# Recognizing a hydrophobic face and a strand edge

A binder at this site faced two chemical tasks. It had to cover a largely hydrophobic surface, rich in methionine and aromatic side chains, while offering hydrogen-bond partners to the polar backbone of neighbouring strands. The target was a cysteine-rich secretory protein family protein from Microbacterium sp. SA39, possibly a single domain of it. All structures here were predicted, and every binding outcome was computed from their interfaces rather than measured.

Target sequence: MLAEVARAHSQDMADKAYFSHTSLDGRSPWDRLEAAGYSDGSGENIAAGQSTAQSVMSSWMNSAGHKANILNCDSTTMGVGIGHGGPHGIYWTQMFGRS

Starting minibinder, 76 residues: QNDFELEDDEEALEEIEGQEVDEDDDSEENKIKRQTVILEIYTFIEYLKYKKKIGKASKKTDKILKKLRKLLKKLI

In silico complex, binder last:
């Protein structure tokens, strides 16, 4: 569920050429999760342009907000999704949840 | 793609070990799967390192980290 929402957001950012937690239709990460039937989201990280997971992870761990999502011990579930295309070539979304 | 469970460290390791990534498959599907698994491994490593730092790691955490690092080397 988280991974499917993450993949869809990554591909939407690629298809519609934007880079934001908020979709162009105004939906937050939590709105997207709720639409998929998931109510316990605990964090979202996004990235664009990096060609490897190592590069993405390095960037996230050097950013306090992204790092806090990764280190949040209340999270019990994670999903990752990749999308291709758009101005940056590749987009990454990582979703966390508590259930 | 399936969600990845973080709460039970041994179950999380089993999920990662159970993901099939063909080292010789150069298709776009396999490249995406490979990067997804690598990101899951890196995330879990950082999560476990932090649990150790704050005193919340299990006694098995060091063995799990060692296995994760071995899997990571195979994929990168």
């Amino acid at each position: 569920m988280l991974a499917e929402v993450a993949r869809a957001h990554s591909q939407d950012m690629a298809d519609k050429a934007y880079f934001s937690h908020t979709s162009l239709d105004g939906r937050s990460p939590w709105d997207r999760l709720e639409a998929a039937g998931y109510s316990d989201g605990s964090g979202e990280n996004i990235a664009a342009g990096q060609s490897t997971a190592q590069s993405v992870m390095s960037s996230w761990m050097n950013s306090a907000g992204h790092k806090a999502n990764i280190l949040n011990c209340d999270s019990t579930t994670m999903g990752v999704g990749i999308g291709h295309g758009g101005p940056h070539g590749i987009y990454w979304t990582q979703m966390f949840g508590r259930s | 793609q399936n969600d990845f469970e973080l709460e039970d460290d041994e179950e999380a390791l089993e999920e990662i070990e159970g993901q099939e990534v063909d080292e010789d498959d150069d298709s776009e599907e396999n490249k995406i799967k490979r990067q997804t698994v690598i990101l899951e491994i890196y995330t879990f490593i950082e999560y476990l390192k932090y649990k150790k730092k704050i005193g919340k790691a299990s006694k098995k955490t060091d063995k799990i980290l060692k296995k994760l690092r071995k899997l990571l080397k195979k994929l990168i």

The starting binder laid its N-terminal strand alongside target Thr76 to Met78 and its second helix across the hydrophobic face. It served as the first working design, the running best on which mutations were made and against which they were judged.

## 1. Binder positions 6, 43 and 47

With valine in place of Leu6 and proline in place of both Thr43 and Tyr47, the first design was predicted to bind far worse. No reliable complex emerged. Thr43 had packed against target Met78 and Phe96 and hydrogen-bonded to Gln94. Proline lacks the amide hydrogen that helices depend on, so two prolines plausibly disrupted the second helix, although the strand mutation may have contributed.

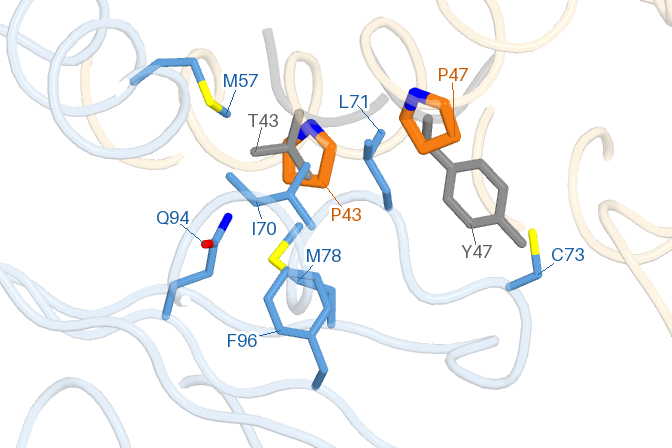
Prolines at binder positions 43 and 47 near target Met78, Gln94 and Phe96, with old side chains gray, new ones orange and target residues blue. These views use one predicted model apiece and draw its polar contacts as dashes; only those that persist from model to model count as bonds in the text.

## 2. Binder positions 6, 7 and 39

Isoleucine in place of Leu6, glutamine in place of Glu7 and phenylalanine in place of Leu39 gave a design predicted to bind worse. Ile6 kept the backbone pairing with target Thr76 but lost leucine's contacts with Ser75, Met78 and Phe96, suggesting that side-chain shape mattered there. Gln7 still touched target Thr76. In the helix, Phe39 added target Val56 to its partners, without rescuing the combination.

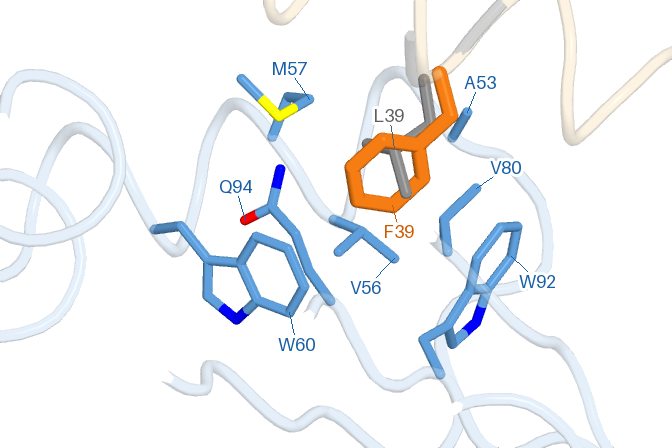
Phenylalanine in place of Leu39, among target Val56, Met57, Trp60 and Trp92.

## 3. Binder positions 2, 3 and 39

This design carried alanine in place of Asn2, histidine in place of Asp3 and aspartate in place of Leu39. It was predicted to bind far worse, and could not be placed with confidence. Leu39 had nestled among target Ala53, Met57, Trp60, Val80 and Trp92, where burying a carboxylate would probably be costly. Replacing Asp3 also endangered hydrogen bonds to the backbone of target Met1, Leu2 and Ala3.

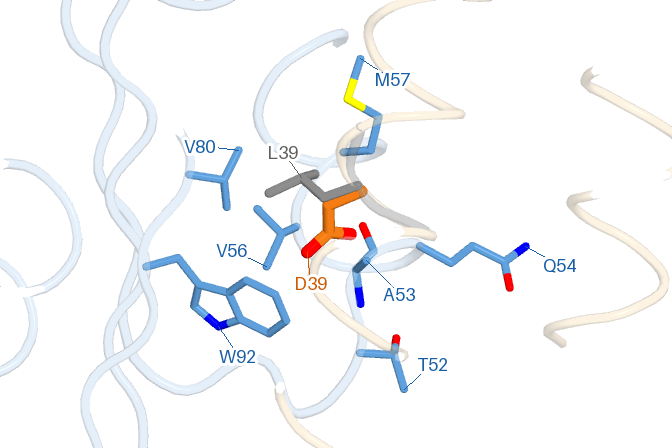
Aspartate in place of Leu39, laid onto the earlier pose near target Ala53, Met57, Val80 and Trp92.

## 4. Binder positions 3, 5 and 46

Predicted binding was essentially unchanged with asparagine in place of Asp3, arginine in place of Glu5 and asparagine in place of Glu46. Asn3 preserved the hydrogen bonds to the target's first three residues, so these apparently needed no charge. Arg5 gave up a hydrogen bond to target Thr77, and Asn46 touched target Met61 but no longer Met57. The starting binder remained the working design.

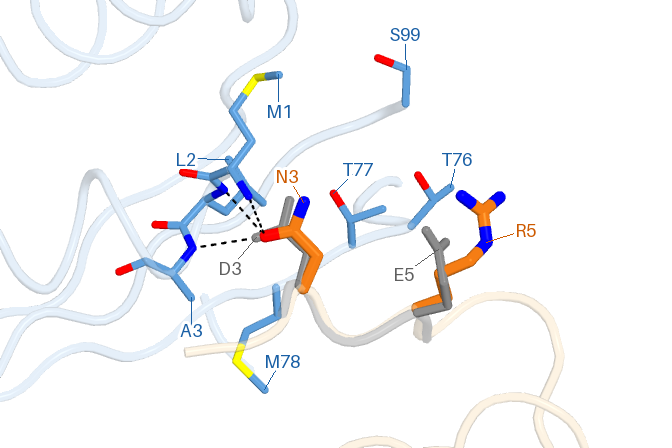
Asparagine in place of Asp3 and arginine in place of Glu5, near target Met1, Leu2, Ala3 and Thr77.

## 5. Binder positions 6, 8 and 47

Alanine in place of Leu6, leucine in place of Asp8 and alanine in place of Tyr47 produced a design predicted to bind better. The mutated residues' contacts did not explain the gain: Ala6 had no stable partner, Leu8 grazed target Thr76, and Ala47, like the tyrosine, only brushed the surface. The helix may have settled more closely, since Thr36, Leu39 and Glu40 gained target Ile82, Val56 and Val80, respectively. All three mutations entered the working design.

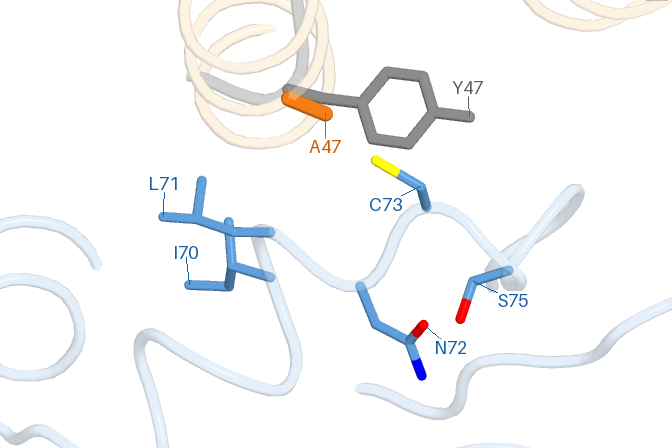
Alanine in place of Tyr47, beside target Ile70, Leu71 and Cys73.

## 6. Binder positions 7 and 47

With proline in place of Glu7 and leucine in place of Ala47, the design was predicted to bind better, and both mutations were carried forward. Leu47 packed against target Leu71 and Cys73, a hydrophobic patch that alanine had been too short to cover.

Pro7 itself made only glancing contact, but the strand now lay two residues out of its starting register. Leu8 occupied Leu6's original site by target Met78 and Phe96, Ala6 paired with target Met78, and Glu5 inherited Asp3's hydrogen bonds. Asn2 newly paired with target Ile82 and touched Arg7, with which the binder's Asp3 formed a salt bridge. Proline's restricted backbone may have favored this alignment, though neither mutation was tested alone.

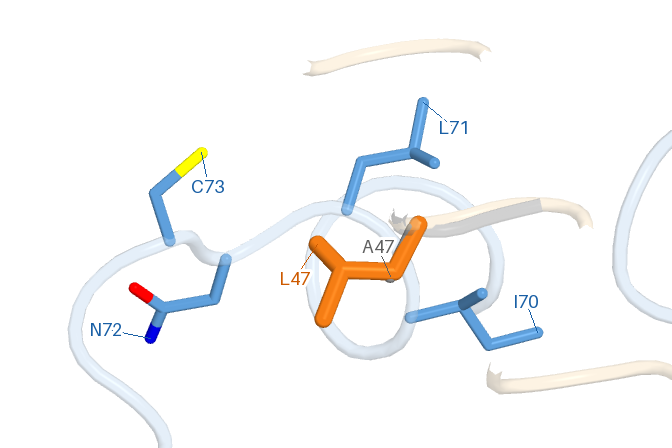
Leucine in place of Ala47, beside target Leu71 and Cys73.

## 7. Binder positions 3, 6 and 7

The design with asparagine in place of Asp3, aspartate in place of Ala6 and valine in place of Pro7 was predicted to bind worse. None of the new residues held a lasting contact. The salt bridge to target Arg7 vanished, as did the backbone bonds to target Met78 and Ile82, suggesting that much of the strand had come loose.

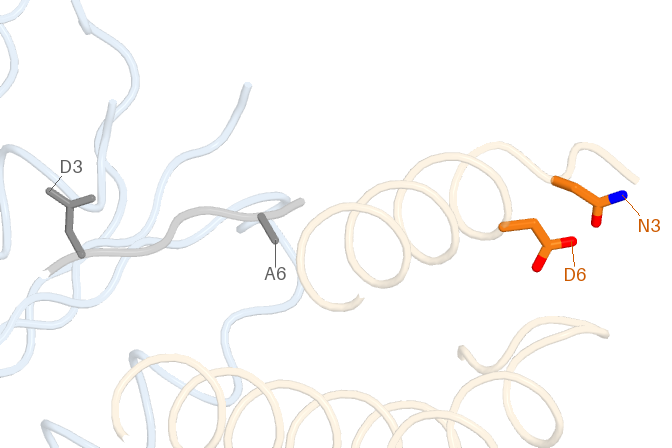
Asparagine in place of Asp3 and aspartate in place of Ala6, with the old binder laid onto the new pose and no target residue near enough to draw.

## 8. Binder positions 2 and 38

Histidine in place of Asn2 and methionine in place of Ile38 left predicted binding about level. His2 no longer packed against target Ile82 but retained the backbone pairing, which requires no particular side chain. In the helix, Met38 only skimmed target Ala53, where isoleucine had packed. Neither mutation was kept.

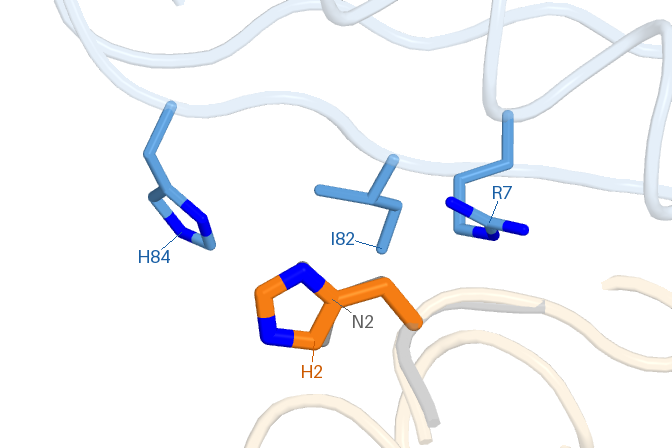
Histidine in place of Asn2, near target Arg7, Ile82 and His84.

## 9. Binder positions 1 and 38

Given tyrosine in place of Gln1 and valine in place of Ile38, the binder was predicted to bind worse. Neither residue at position 1 engaged the target persistently, and Val38 still met target Ala53. The visible losses were indirect, as Asn2 and Ile32 both stopped packing against target Ile82. Which mutation caused them was unclear.

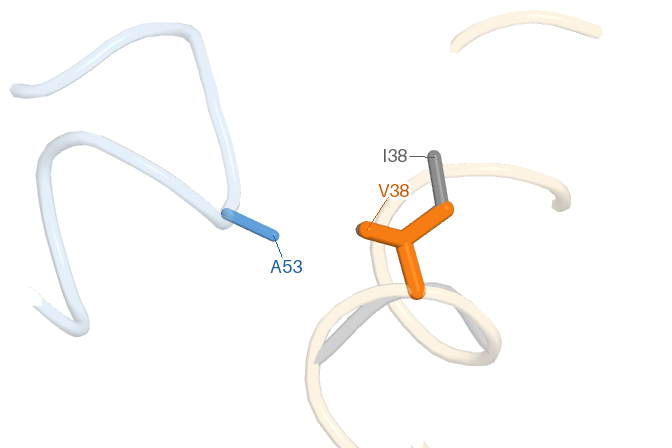
Valine in place of Ile38, beside target Ala53.

## 10. Binder positions 8 and 46

Threonine in place of Leu8 was combined with aspartate in place of Glu46, and the result was predicted to bind worse. Asp46 kept target Met57 and Met61. Thr8, however, lost leucine's packing against target Met78 and Phe96 and its backbone bond to Thr76, while Asn2 also let go. A small polar residue was probably a poor anchor for the strand.

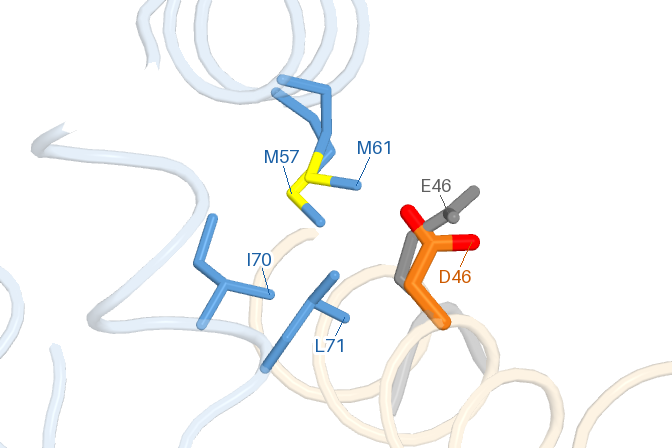
Aspartate in place of Glu46, near target Met57 and Met61.

## 11. Binder positions 39 and 50

The design bearing phenylalanine in place of Leu39 and leucine in place of Tyr50 was predicted to bind far worse. Phe39 gained target Val56 and Gln94 but lost Trp92, while the shorter Leu50 kept target Leu71 and lost Cys73. Ala6 also dropped its hydrogen bond to target Thr77. The bulky ring may have disturbed the helix's fit, though the two mutations' effects could not be separated.

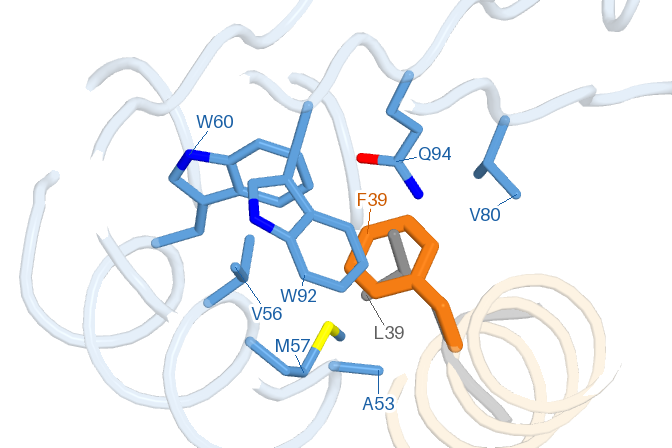
Phenylalanine in place of Leu39, near target Val56, Trp60, Trp92 and Gln94.

## 12. Binder positions 1 and 5

With asparagine in place of Gln1 and aspartate in place of Glu5, the design was predicted to bind worse. Asn1 merely brushed target Arg7. Asp5 still hydrogen-bonded to the target's N-terminal backbone but lost packing against its Ala3 and Gly79, and Asn2 left target Arg7 and Ile82. Making the same bonds with a shorter side chain may have pulled the strand out of position.

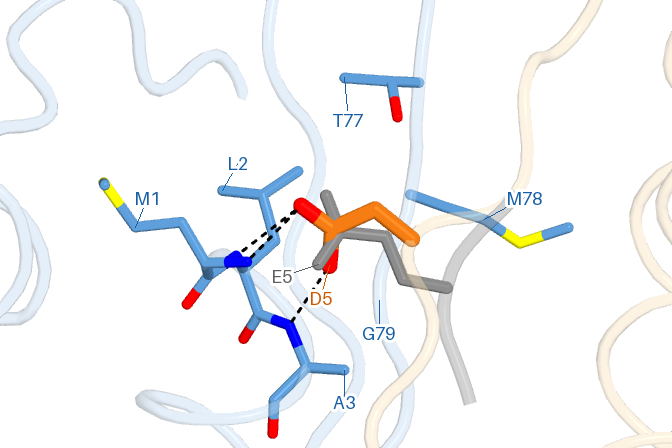
Aspartate in place of Glu5, near target Met1, Leu2, Ala3 and Gly79.

## 13. Binder positions 5 and 46

Aspartate in place of Glu5, now with isoleucine in place of Glu46, was again predicted to bind worse. Ile46 added target Ile70 to the two methionines already contacted. The strand nevertheless changed just as in design 12, including the release of Asn2, which strengthened the inference that position 5 needed glutamate's length.

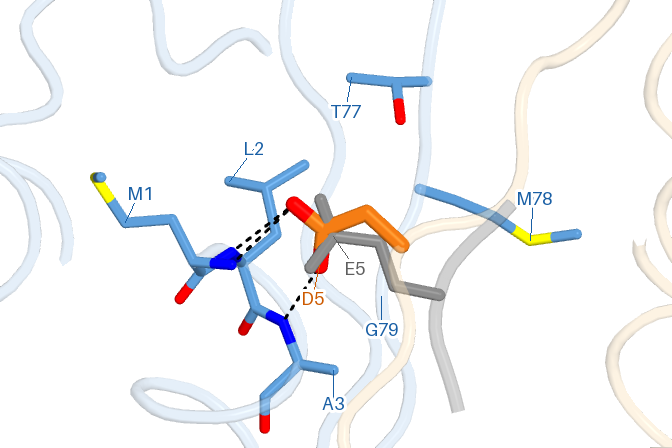
Aspartate in place of Glu5, beside target Met1 to Ala3 and Thr77 to Gly79.

## 14. Binder positions 39, 40 and 47

Phenylalanine in place of Leu39, aspartate in place of Glu40 and serine in place of Leu47 yielded a design predicted to bind far worse. Its placement was too uncertain to assign contacts. Glu40 had rested on target Met78, and Leu47 on target Leu71 and Cys73. Shortening both while enlarging position 39 plausibly spoiled the helix's match to the surface.

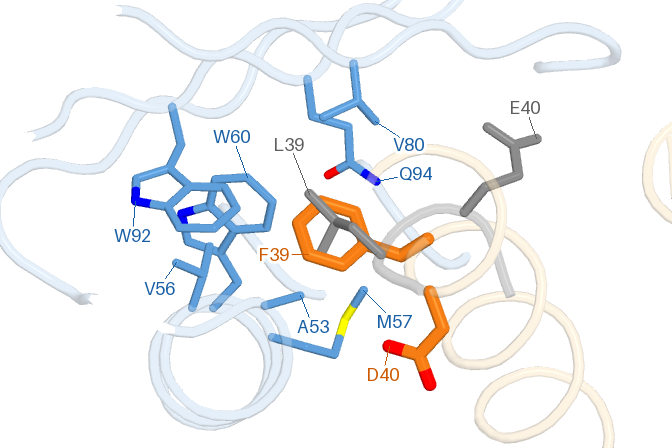
Phenylalanine in place of Leu39 and aspartate in place of Glu40, with target Met57, Trp60, Val80 and Trp92.

## 15. Binder positions 5, 50 and 56

The binder with alanine in place of Glu5, leucine in place of Tyr50 and glutamate in place of Lys56 was predicted to bind far worse. Alanine's methyl group could not accept hydrogen bonds from the target's N-terminal backbone, and Asn2 detached too. Leu50 again missed target Cys73, which the loop residue Lys56 had also lightly touched. Both the strand and the helix end thus appeared weakened.

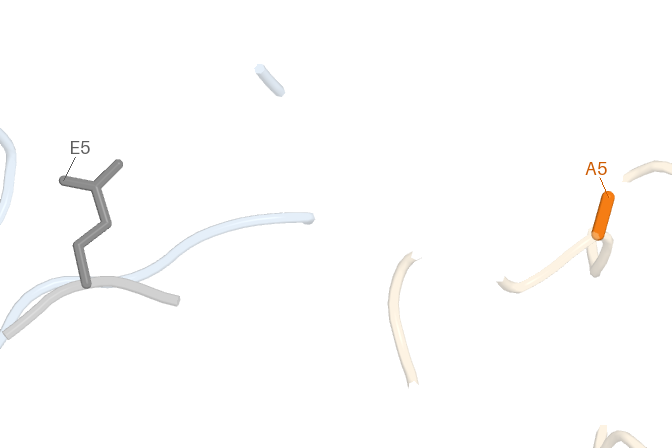
Alanine in place of Glu5, with the old binder laid onto the new pose and no target residue close enough to show.

## 16. Binder positions 6, 8 and 47

Leucine in place of Ala6, glutamate in place of Leu8 and tyrosine in place of Leu47 made a design predicted to bind far worse. The strand reverted to its starting register: Leu6 reclaimed the site by target Met78 and Phe96, Glu8 lay unengaged, and Asn2 lost target Ile82. The leucine's position therefore seemed to help set the alignment. Tyr47 hydrogen-bonded to the backbone of target Ser75 but gave up Leu71.

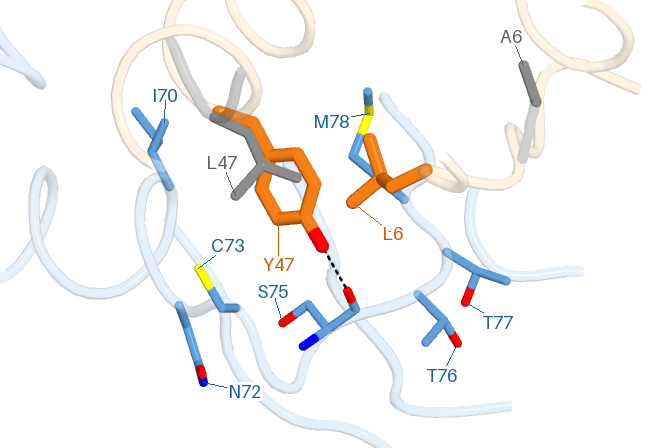
Leucine in place of Ala6 and tyrosine in place of Leu47, with the old binder laid onto the new pose near target Cys73, Ser75, Thr76 and Met78.

## 17. Binder positions 40, 43 and 46

With lysine in place of Glu40, isoleucine in place of Thr43 and valine in place of Glu46, the design was predicted to bind far worse. Lys40 scarcely reached target Met78, while Val46 retained target Met57 and Met61. Ile43 gained target Met57 but lost Phe96 and, lacking a hydroxyl, the hydrogen bond to Gln94. Leaving that polar group unpartnered within a hydrophobic face may have contributed.

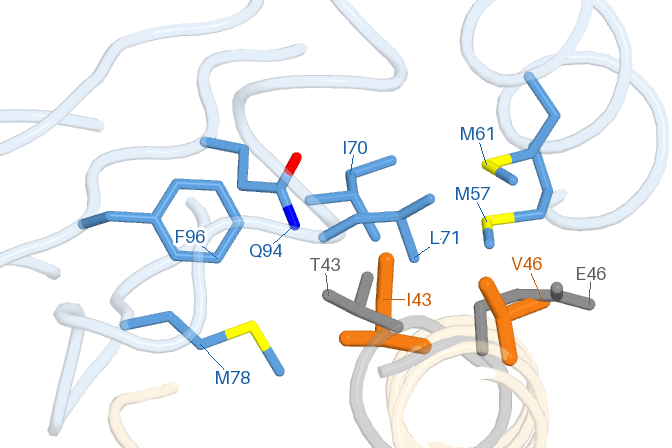
Isoleucine in place of Thr43 and valine in place of Glu46, near target Met57, Met61, Gln94 and Phe96.

## The resulting binder

Design 6 was the best overall, with a confidently modelled interface, and was predicted to bind far better than the starting binder. It differed from the start by Ala6, Pro7, Leu8 and Leu47.

Final sequence: QNDFEAPLDEEALEEIEGQEVDEDDDSEENKIKRQTVILEIYTFIELLKYKKKIGKASKKTDKILKKLRKLLKKLI

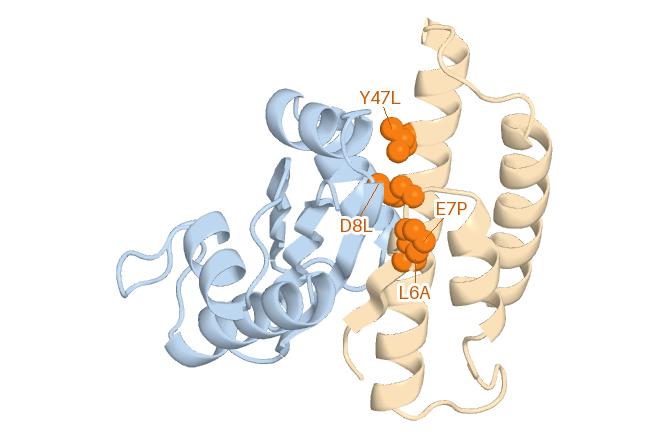
The whole final complex, with the target pale blue, the binder pale orange and side chains that differ from the start as orange spheres.

## What the target asked of a binder

The predictions favored a strand paired with the target from Thr76 to Ile82. On the binder, this meant a leucine anchor at position 8 against target Met78 and Phe96, preceded by Ala6 and Pro7. A long hydrogen-bond acceptor, Glu5, met the target's N-terminal backbone, and the acidic Asp3 faced target Arg7. Position 2 appeared to contribute chiefly through its backbone.

Along the binder's helix, they favored leucine at 39 in the hydrophobic hollow around target Trp60, threonine's hydroxyl at 43 for target Gln94, and leucine at 47 with tyrosine at 50 over target Leu71 and Cys73.

They disfavored designs with prolines in the helix, a charge or aromatic ring at 39, a shortened side chain at 5 or 50, or a polar residue at 8. Because mutations always came in groups, these preferences remained inferences about individual positions.